# A helical minibinder for purine nucleoside phosphoramidase

The target was purine nucleoside phosphoramidase, an enzyme that hydrolyzes the phosphorus–nitrogen bond of nucleotide phosphoramidates.

Target sequence: MAQRMAIMKKENVVAEETIFSKIIRREIPSDIVYQDDLVTAFRDISPQAPTHILIIPNILIPTVNDVSTEHEQALGRMITVAAKIAEQEGIAEDGYRLIMNTNRHGGQEVYHIHMHLLGGRPLGPMLAHKGL

Its site combined an isoleucine-rich surface with surrounding loops, and a 78-residue minibinder lay against it with two helices.

Starting binder sequence: PPPDQSPAEYHAEALTLLDRLQRFIDEYKARLADSGGDDASDAASLRYLRLAFKKTKRRAKRYYRDYRRQERRRRRRQ

Computed backbone of the complex, before any changes:
């Protein structure tokens, strides 16, 4: 299993699937709020705000560093879906934050890119401490 | 949840999900054991699955309680 991951990284491919792949296929329980042929959006299981939704491409892209021009339609769909969900959640007027984390310093845990939609309360400063 | 489903139907669905989640938990535990616990992505996935299991188990208990309450009302009307 570890060798398979290393081989896939060597070929510029990380894993055949992730836990988010199972959510997209509805194999594990999740609160899916939007799904089409390009993207899936579901509520974070451990929300950090009254609205905390993850918006992901259905195709597995491990990190933002792995995107290319053929991914642009899915990536653009993530943004338009975020705006639609923000309206449905009632947070469009007061505002919200969109975050994509990349690799260790960005705090990425699942290597299937996902955009956090956070809202429903004031979110505070961009970072907890200045100088981080 | 769908508005037309009964507590008994929700309970049965929750039990099916618990079984599936347990199988995935076992899968990811094995993957982590095989990697010596060094795969951060597998660790995050296992943490997710355990949280999903806990939430689903709580839902199953609530649906069972609602089913029991509905049955008590039905018996009183008979």
């Amino acid at each position: 299993m570890a060798q398979r991951m290393a081989i896939m990284k060597k070929e510029n491919v990380v894993a055949e699937e992730t836990i988010f792949s199972k959510i997209i296929r509805r194999e594990i329980p999740s609160d899916i709020v939007y799904q089409d042929d390009l993207v899936t959006a579901f509520r974070d299981i451990s929300p950090q705000a009254p609205t905390h939704i993850l918006i992901i491409p259905n195709i597995l892209i491990p990190t933002v560093n792995d995107v290319s021009t053929e991914h642009e339609q899915a990536l653009g769909r993530m943004i338009t879906v975020a705006a639609k969900i923000a309206e449905q959640e009632g947070i469009a007027e007061d505002g919200y934050r969109l975050i994509m984390n990349t690799n260790r310093h960005g705090g990425q845990e699942v290597y299937h890119i996902h955009m956090h939609l956070l809202g429903g309360r004031p979110l505070g400063p961009m970072l907890a401490h200045k100088g981080l | 949840p769908p508005p037309d489903q009964s507590p008994a139907e929700y309970h049965a669905e929750a039990l099916t999900l618990l079984d599936r989640l347990q199988r995935f938990i076992d899968e990811y535990k094995a993957r982590l054991a095989d990697s010596g616990g060094d795969d951060a992505s597998d660790a995050a996935s296992l943490r997710y699955l355990r949280l999903a299991f806990k939430k689903t188990k709580r839902r199953a208990k609530r649906y069972y309680r609602d089913y029991r309450r509905q049955e008590r009302r039905r018996r009183r009307r008979q």

On the target, I19, K22 and I23 belonged to a helix, while E27, I28, P29, I45 and E109 lay in loops. Binder helix 1 met the stretch from K22 to P29 through L17, R20, L21 and F24. Binder helix 2 crossed the isoleucines with S45, Y48, L49, L51 and K55, and reached target E109 with A44 and R47.

All structures were modeled, so every effect on binding is a prediction, not a measurement. Each variant was built on and compared with the reference, meaning the best design up to that point.

## The loops at target I45 and P29

The mutation L51→E put a carboxylate on binder helix 2, where leucine had rested against target I45. The variant ranked about level with the starting design, which remained the reference. Its placement on the target was too uncertain to assign contacts, so the tie was weak evidence that this site could accept a charge.

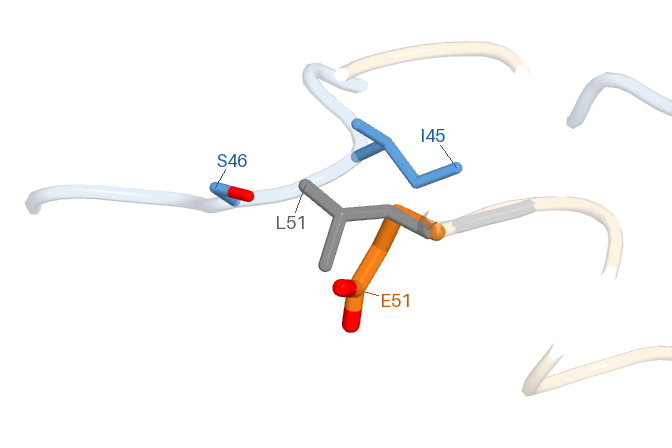
L51→E beside target I45 and S46, with the old side chain in gray, the new one in orange and target residues in blue. Throughout, dashed lines are the polar contacts of just the one model drawn; the text goes by what most predictions agree on, which may be fewer bonds.

On helix 1, L17→D replaced a leucine that touched target P29. This variant was predicted to bind far better and became the reference. The aspartate still lay against P29, so the contacts did not explain the gain. One possibility was that a short, charged side chain suited a partly exposed position, keeping the proline contact while facing water.

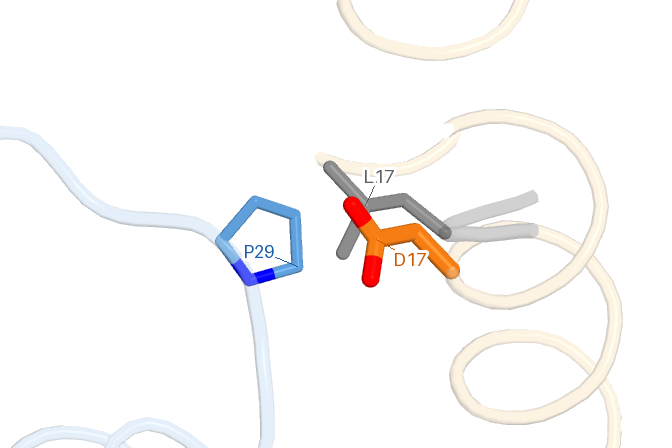
L17→D with target P29.

With D17 in place, L51→N exchanged the leucine next to target I45 for a small amide. The result was a far poorer predicted binder, and leucine stayed. No reliable bound arrangement emerged. Losing a nonpolar partner for I45 was a plausible cost, although glutamate had made little difference here. That earlier comparison used a much lower-ranked reference, which may have masked the loss.

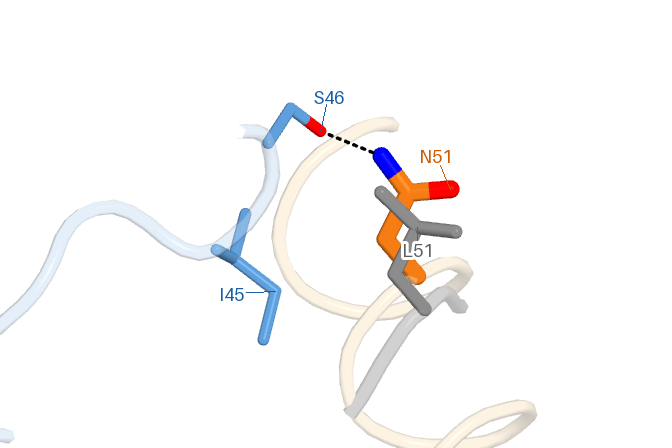
L51→N with target I45 and S46.

## The edges at target E27 and E109

R20→N shortened a helix 1 arginine that had leaned on target E27 and hydrogen-bonded to its backbone. The mutation was computed to be favorable and joined D17 in the reference. N20 only grazed E27, so no new contact accounted for the improvement. Holding a long, flexible arginine in place may have cost more than its hydrogen bond returned.

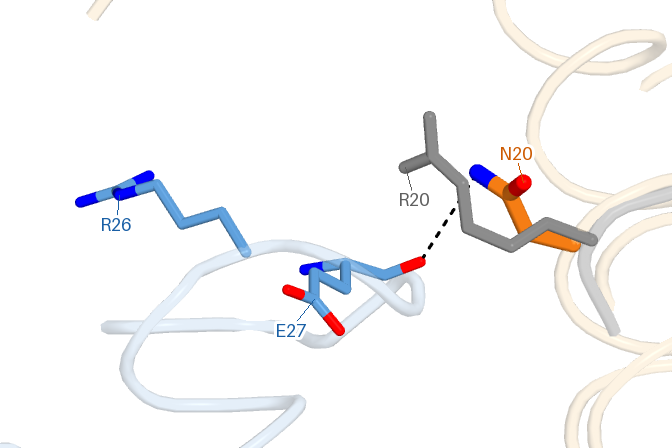
R20→N with target R26 and E27.

On helix 2, S41→Q lengthened a serine that had formed a hydrogen bond with the backbone of target E109. Predicted binding was essentially unchanged, and the mutation was not kept. Glutamine reached target V110 and Y111 and bonded to the Y111 backbone, apparently trading one polar interaction for another of similar worth.

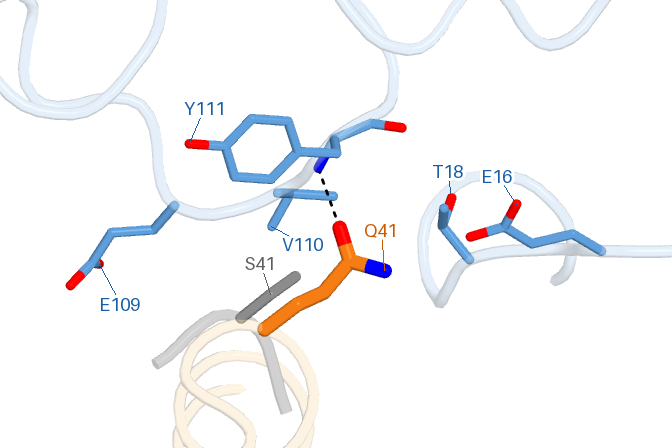
S41→Q with target E16, T18, E109, V110 and Y111.

S41→G removed the side chain from the same serine, the hydrogen-bond partner of target E109. The variant ranked about the same as the reference, which retained serine. Glycine made only marginal contact with E109. Taken with the glutamine result, this suggested that the original hydrogen bond contributed little, as is common where water can take a partner's place.

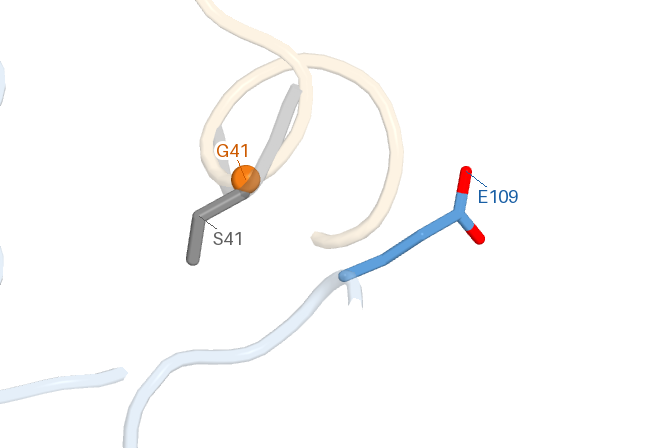
S41→G near target E109, with the old binder superimposed on the new pose.

## The isoleucine surface and target K22

L21→F introduced an aromatic ring on helix 1, where leucine had contacted target I28 and P29. The variant was predicted to bind far worse and was dropped. F21 kept P29 but lost I28, as did binder Y48 and L49. Elsewhere, binder E27 formed a salt bridge with target K22 while approaching the like charge of target E17, and binder Y28 hydrogen-bonded to the backbone of target I19. These scattered changes suggested that the ring had shifted the binder away from I28, at a cost the new polar contacts could not repay.

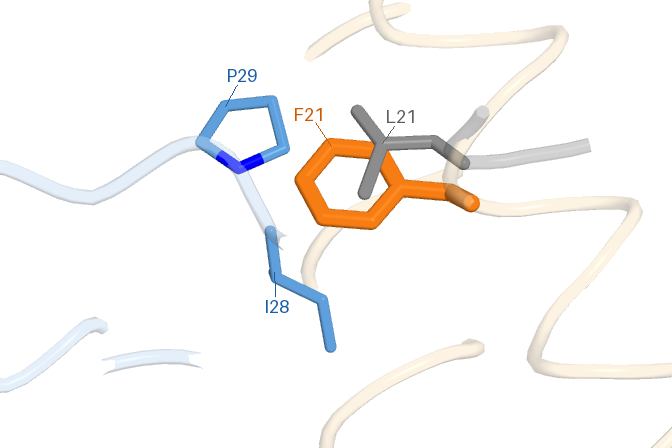
L21→F with target I28 and P29.

L51→F enlarged the helix 2 leucine beside target I45. It ranked worse and was not carried forward. Phenylalanine touched both I45 and S46 of the target, so wider contact did not mean a better fit. Since neither the polar replacements nor the ring had improved on leucine, a medium-sized aliphatic side chain seemed the best match among those tried.

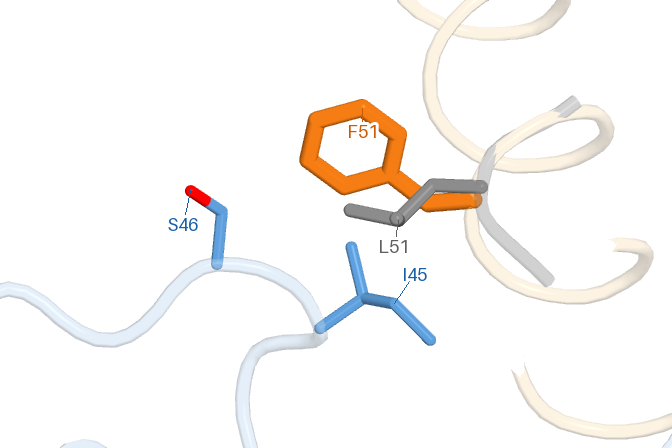
L51→F with target I45 and S46.

Y48→I replaced a helix 2 tyrosine that spanned target I19, I23, I28 and I45. The computed effect was neutral, and tyrosine remained. Isoleucine reached only I19. The contacts did not explain why so much could be given up without penalty, but the result cautioned against judging a residue's importance by the breadth of its contacts.

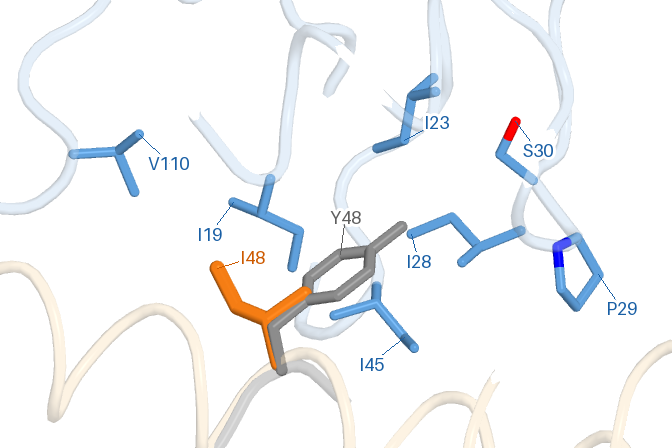
Y48→I with target I19, I23, I28, I45 and nearby residues.

Next along the helix, L49→F added bulk to a leucine seated against target I19 and I28. This made a poorer predicted binder, and the reference stood. The ring kept both isoleucines and extended to target K22, while binder F24 lost its contact with target E27. The larger side chain may have crowded F24, which shared the surface around K22 and I28.

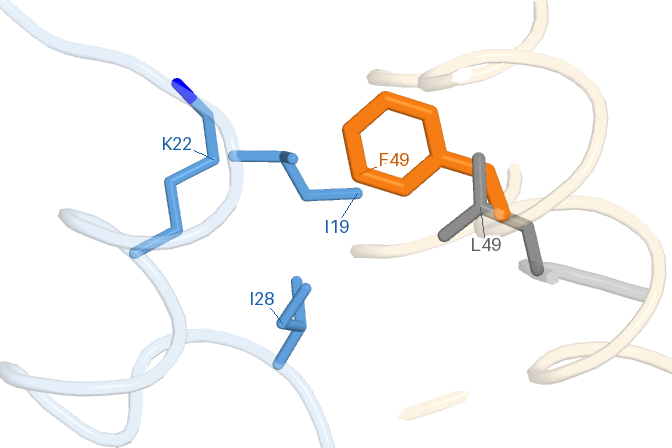
L49→F with target I19, K22 and I28.

F24→Y added a hydroxyl to the helix 1 ring that lay across target K22, E27 and I28. The variant was predicted to bind about as well as the reference and was not adopted. Tyrosine stayed against K22 and I28 and made a hydrogen bond to E27. The preserved ring probably did most of the work, with the new bond roughly offsetting the cost of taking the hydroxyl out of water.

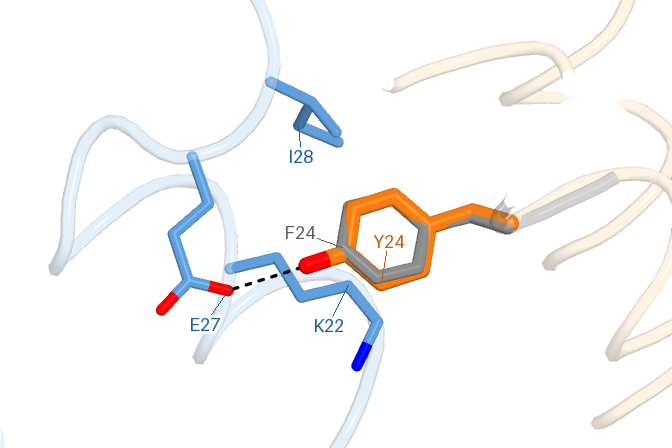
F24→Y with target K22, E27 and I28.

L49→A cut the leucine facing target I19 and I28 down to a methyl group. The mutation was computed to be strongly unfavorable and was discarded. Alanine scarcely reached I19, and neither it nor binder Y48 contacted I28. Binder R31 gained a hydrogen bond to the backbone of target E17, and binder S41 met target Y111 and bonded to its backbone, but these did not compensate. With phenylalanine also unfavorable, position 49 appeared to fill a space of roughly leucine's size.

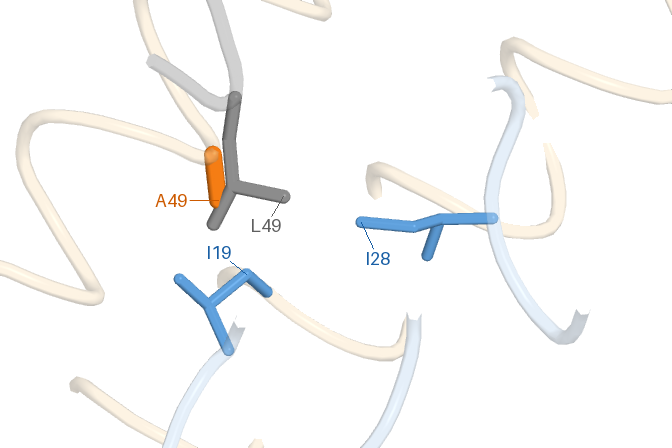
L49→A with target I19 and I28.

F24→K put a flexible, positive side chain in place of the ring covering target K22, E27 and I28. It ranked far worse, and phenylalanine was retained. The modeled complex was too uncertain for its contacts to be read. Loss of the ring and repulsion from target K22 were both possible causes.

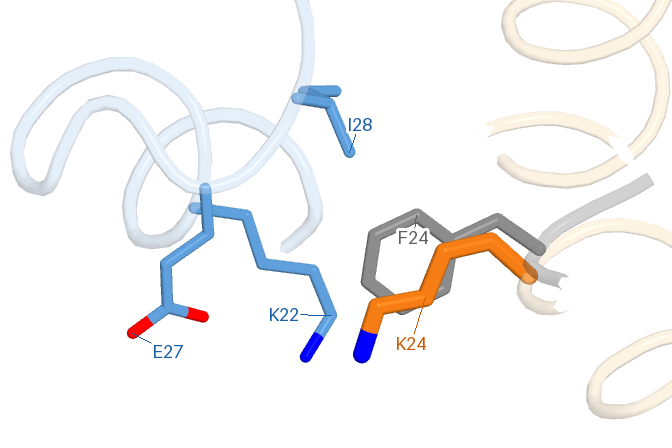
F24→K with target K22, E27 and I28.

F24→Q replaced the same ring with a neutral amide, again opposite target K22, E27 and I28. This was also a far poorer predicted binder and was set aside. Glutamine still touched K22 and I28 and even hydrogen-bonded to K22. Because tyrosine had been tolerated while lysine and glutamine were not, the position most likely needed a broad aromatic face, for which a hydrogen bond was no substitute.

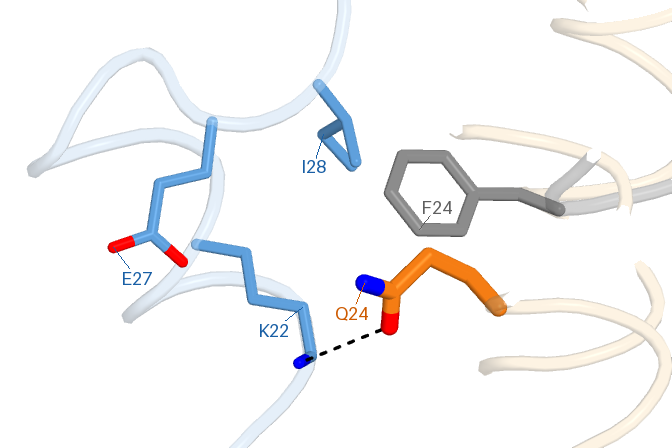
F24→Q with target K22, E27 and I28.

## Helix 2 along target I19 and the E109 loop

S45→E extended a binder serine that had touched only target I19. The variant was predicted to bind better and became the reference, with D17 and N20 retained. Glutamate lay along target T18, I19 and V110 and formed a hydrogen bond with the I19 backbone, although binder Y48 lost contact with target I28. The gain probably came from using both parts of the side chain: its methylene groups could cover nonpolar surface while its carboxylate accepted a bond from a backbone NH.

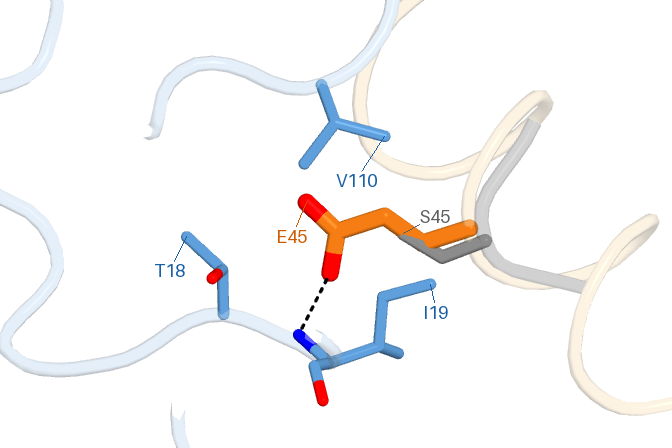
S45→E with target T18, I19 and V110.

Y48→I was then made in the E45 background, where the tyrosine contacted target I19, I23 and I45. Once more the ranking hardly moved, and tyrosine stayed. Isoleucine touched only I19, while binder F24 parted from target E27 and binder L49 from target I28. A neutral result in both backgrounds suggested that the ring at position 48 was dispensable, at least with a hydrophobic replacement.

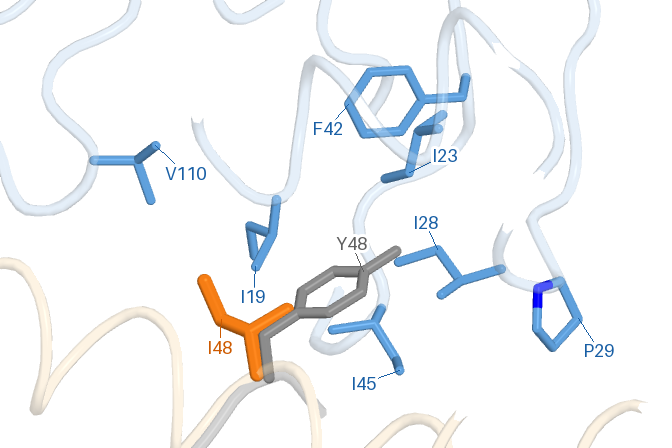
Y48→I with target I19, I23, I28, F42, I45 and nearby residues.

A40→R placed a long, positive side chain on helix 2, where alanine had made no consistent contact with the target. It was computed to be neither favorable nor unfavorable and was left out. Arginine just brushed target E109. The opposite charges were probably too loosely associated to matter, particularly as binder R47 already paired with that glutamate.

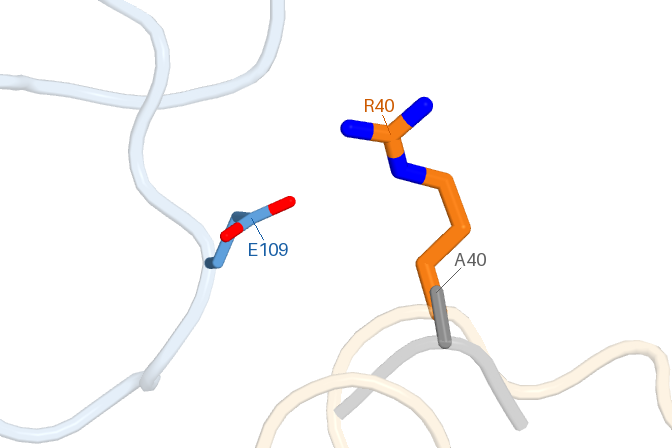
A40→R with target E109.

## Helix 1 beside the contact face

D19→P substituted proline for a binder aspartate that had no lasting contact with the target. The variant ranked worse, and aspartate was kept. Proline did not engage the target either, so the cause was probably within the binder. Lacking a backbone NH, proline may have bent or loosened the helix that presented D17, L21 and F24.

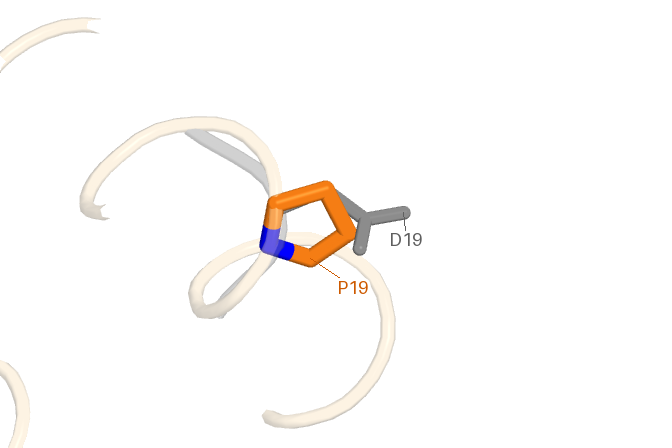
D19→P, with no target residue near enough to be drawn.

## The whole interface

The best design carried L17→D/R20→N/S45→E. It was predicted to bind far better than the starting design, and its interface was modeled with confidence.

Final binder sequence: PPPDQSPAEYHAEALTDLDNLQRFIDEYKARLADSGGDDASDAAELRYLRLAFKKTKRRAKRYYRDYRRQERRRRRRQ

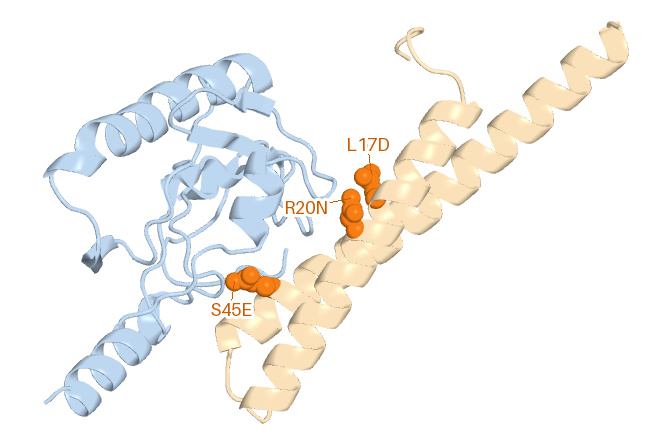
The final complex, with the target in pale blue, the binder in pale orange and the side chains of L17→D/R20→N/S45→E as orange spheres.

The predictions favored a closely fitted hydrophobic center over target I19 and I28, carried by binder L21, F24 and L49, with L51 against target I45. Leucine was unsurpassed at positions 21, 49 and 51, and position 24 called for an aromatic ring, either phenylalanine or tyrosine. Position 48 accepted tyrosine or isoleucine. Binder Y28, A44, R47 and K55 also contacted the target in the final model, but their contributions were untested.

Around that center, the predictions favored polar binder residues: aspartate at 17 beside target P29, asparagine over arginine at 20, and glutamate at 45, long enough to reach the backbone of target I19. The mutations at 40 and 41 offered no advantage. The models argued against phenylalanine at 21, 49 or 51, alanine at 49, asparagine at 51, flexible polar side chains at 24 and proline within helix 1. Above all, they disfavored giving up the nonpolar fit around target I28 in exchange for extra hydrogen bonds.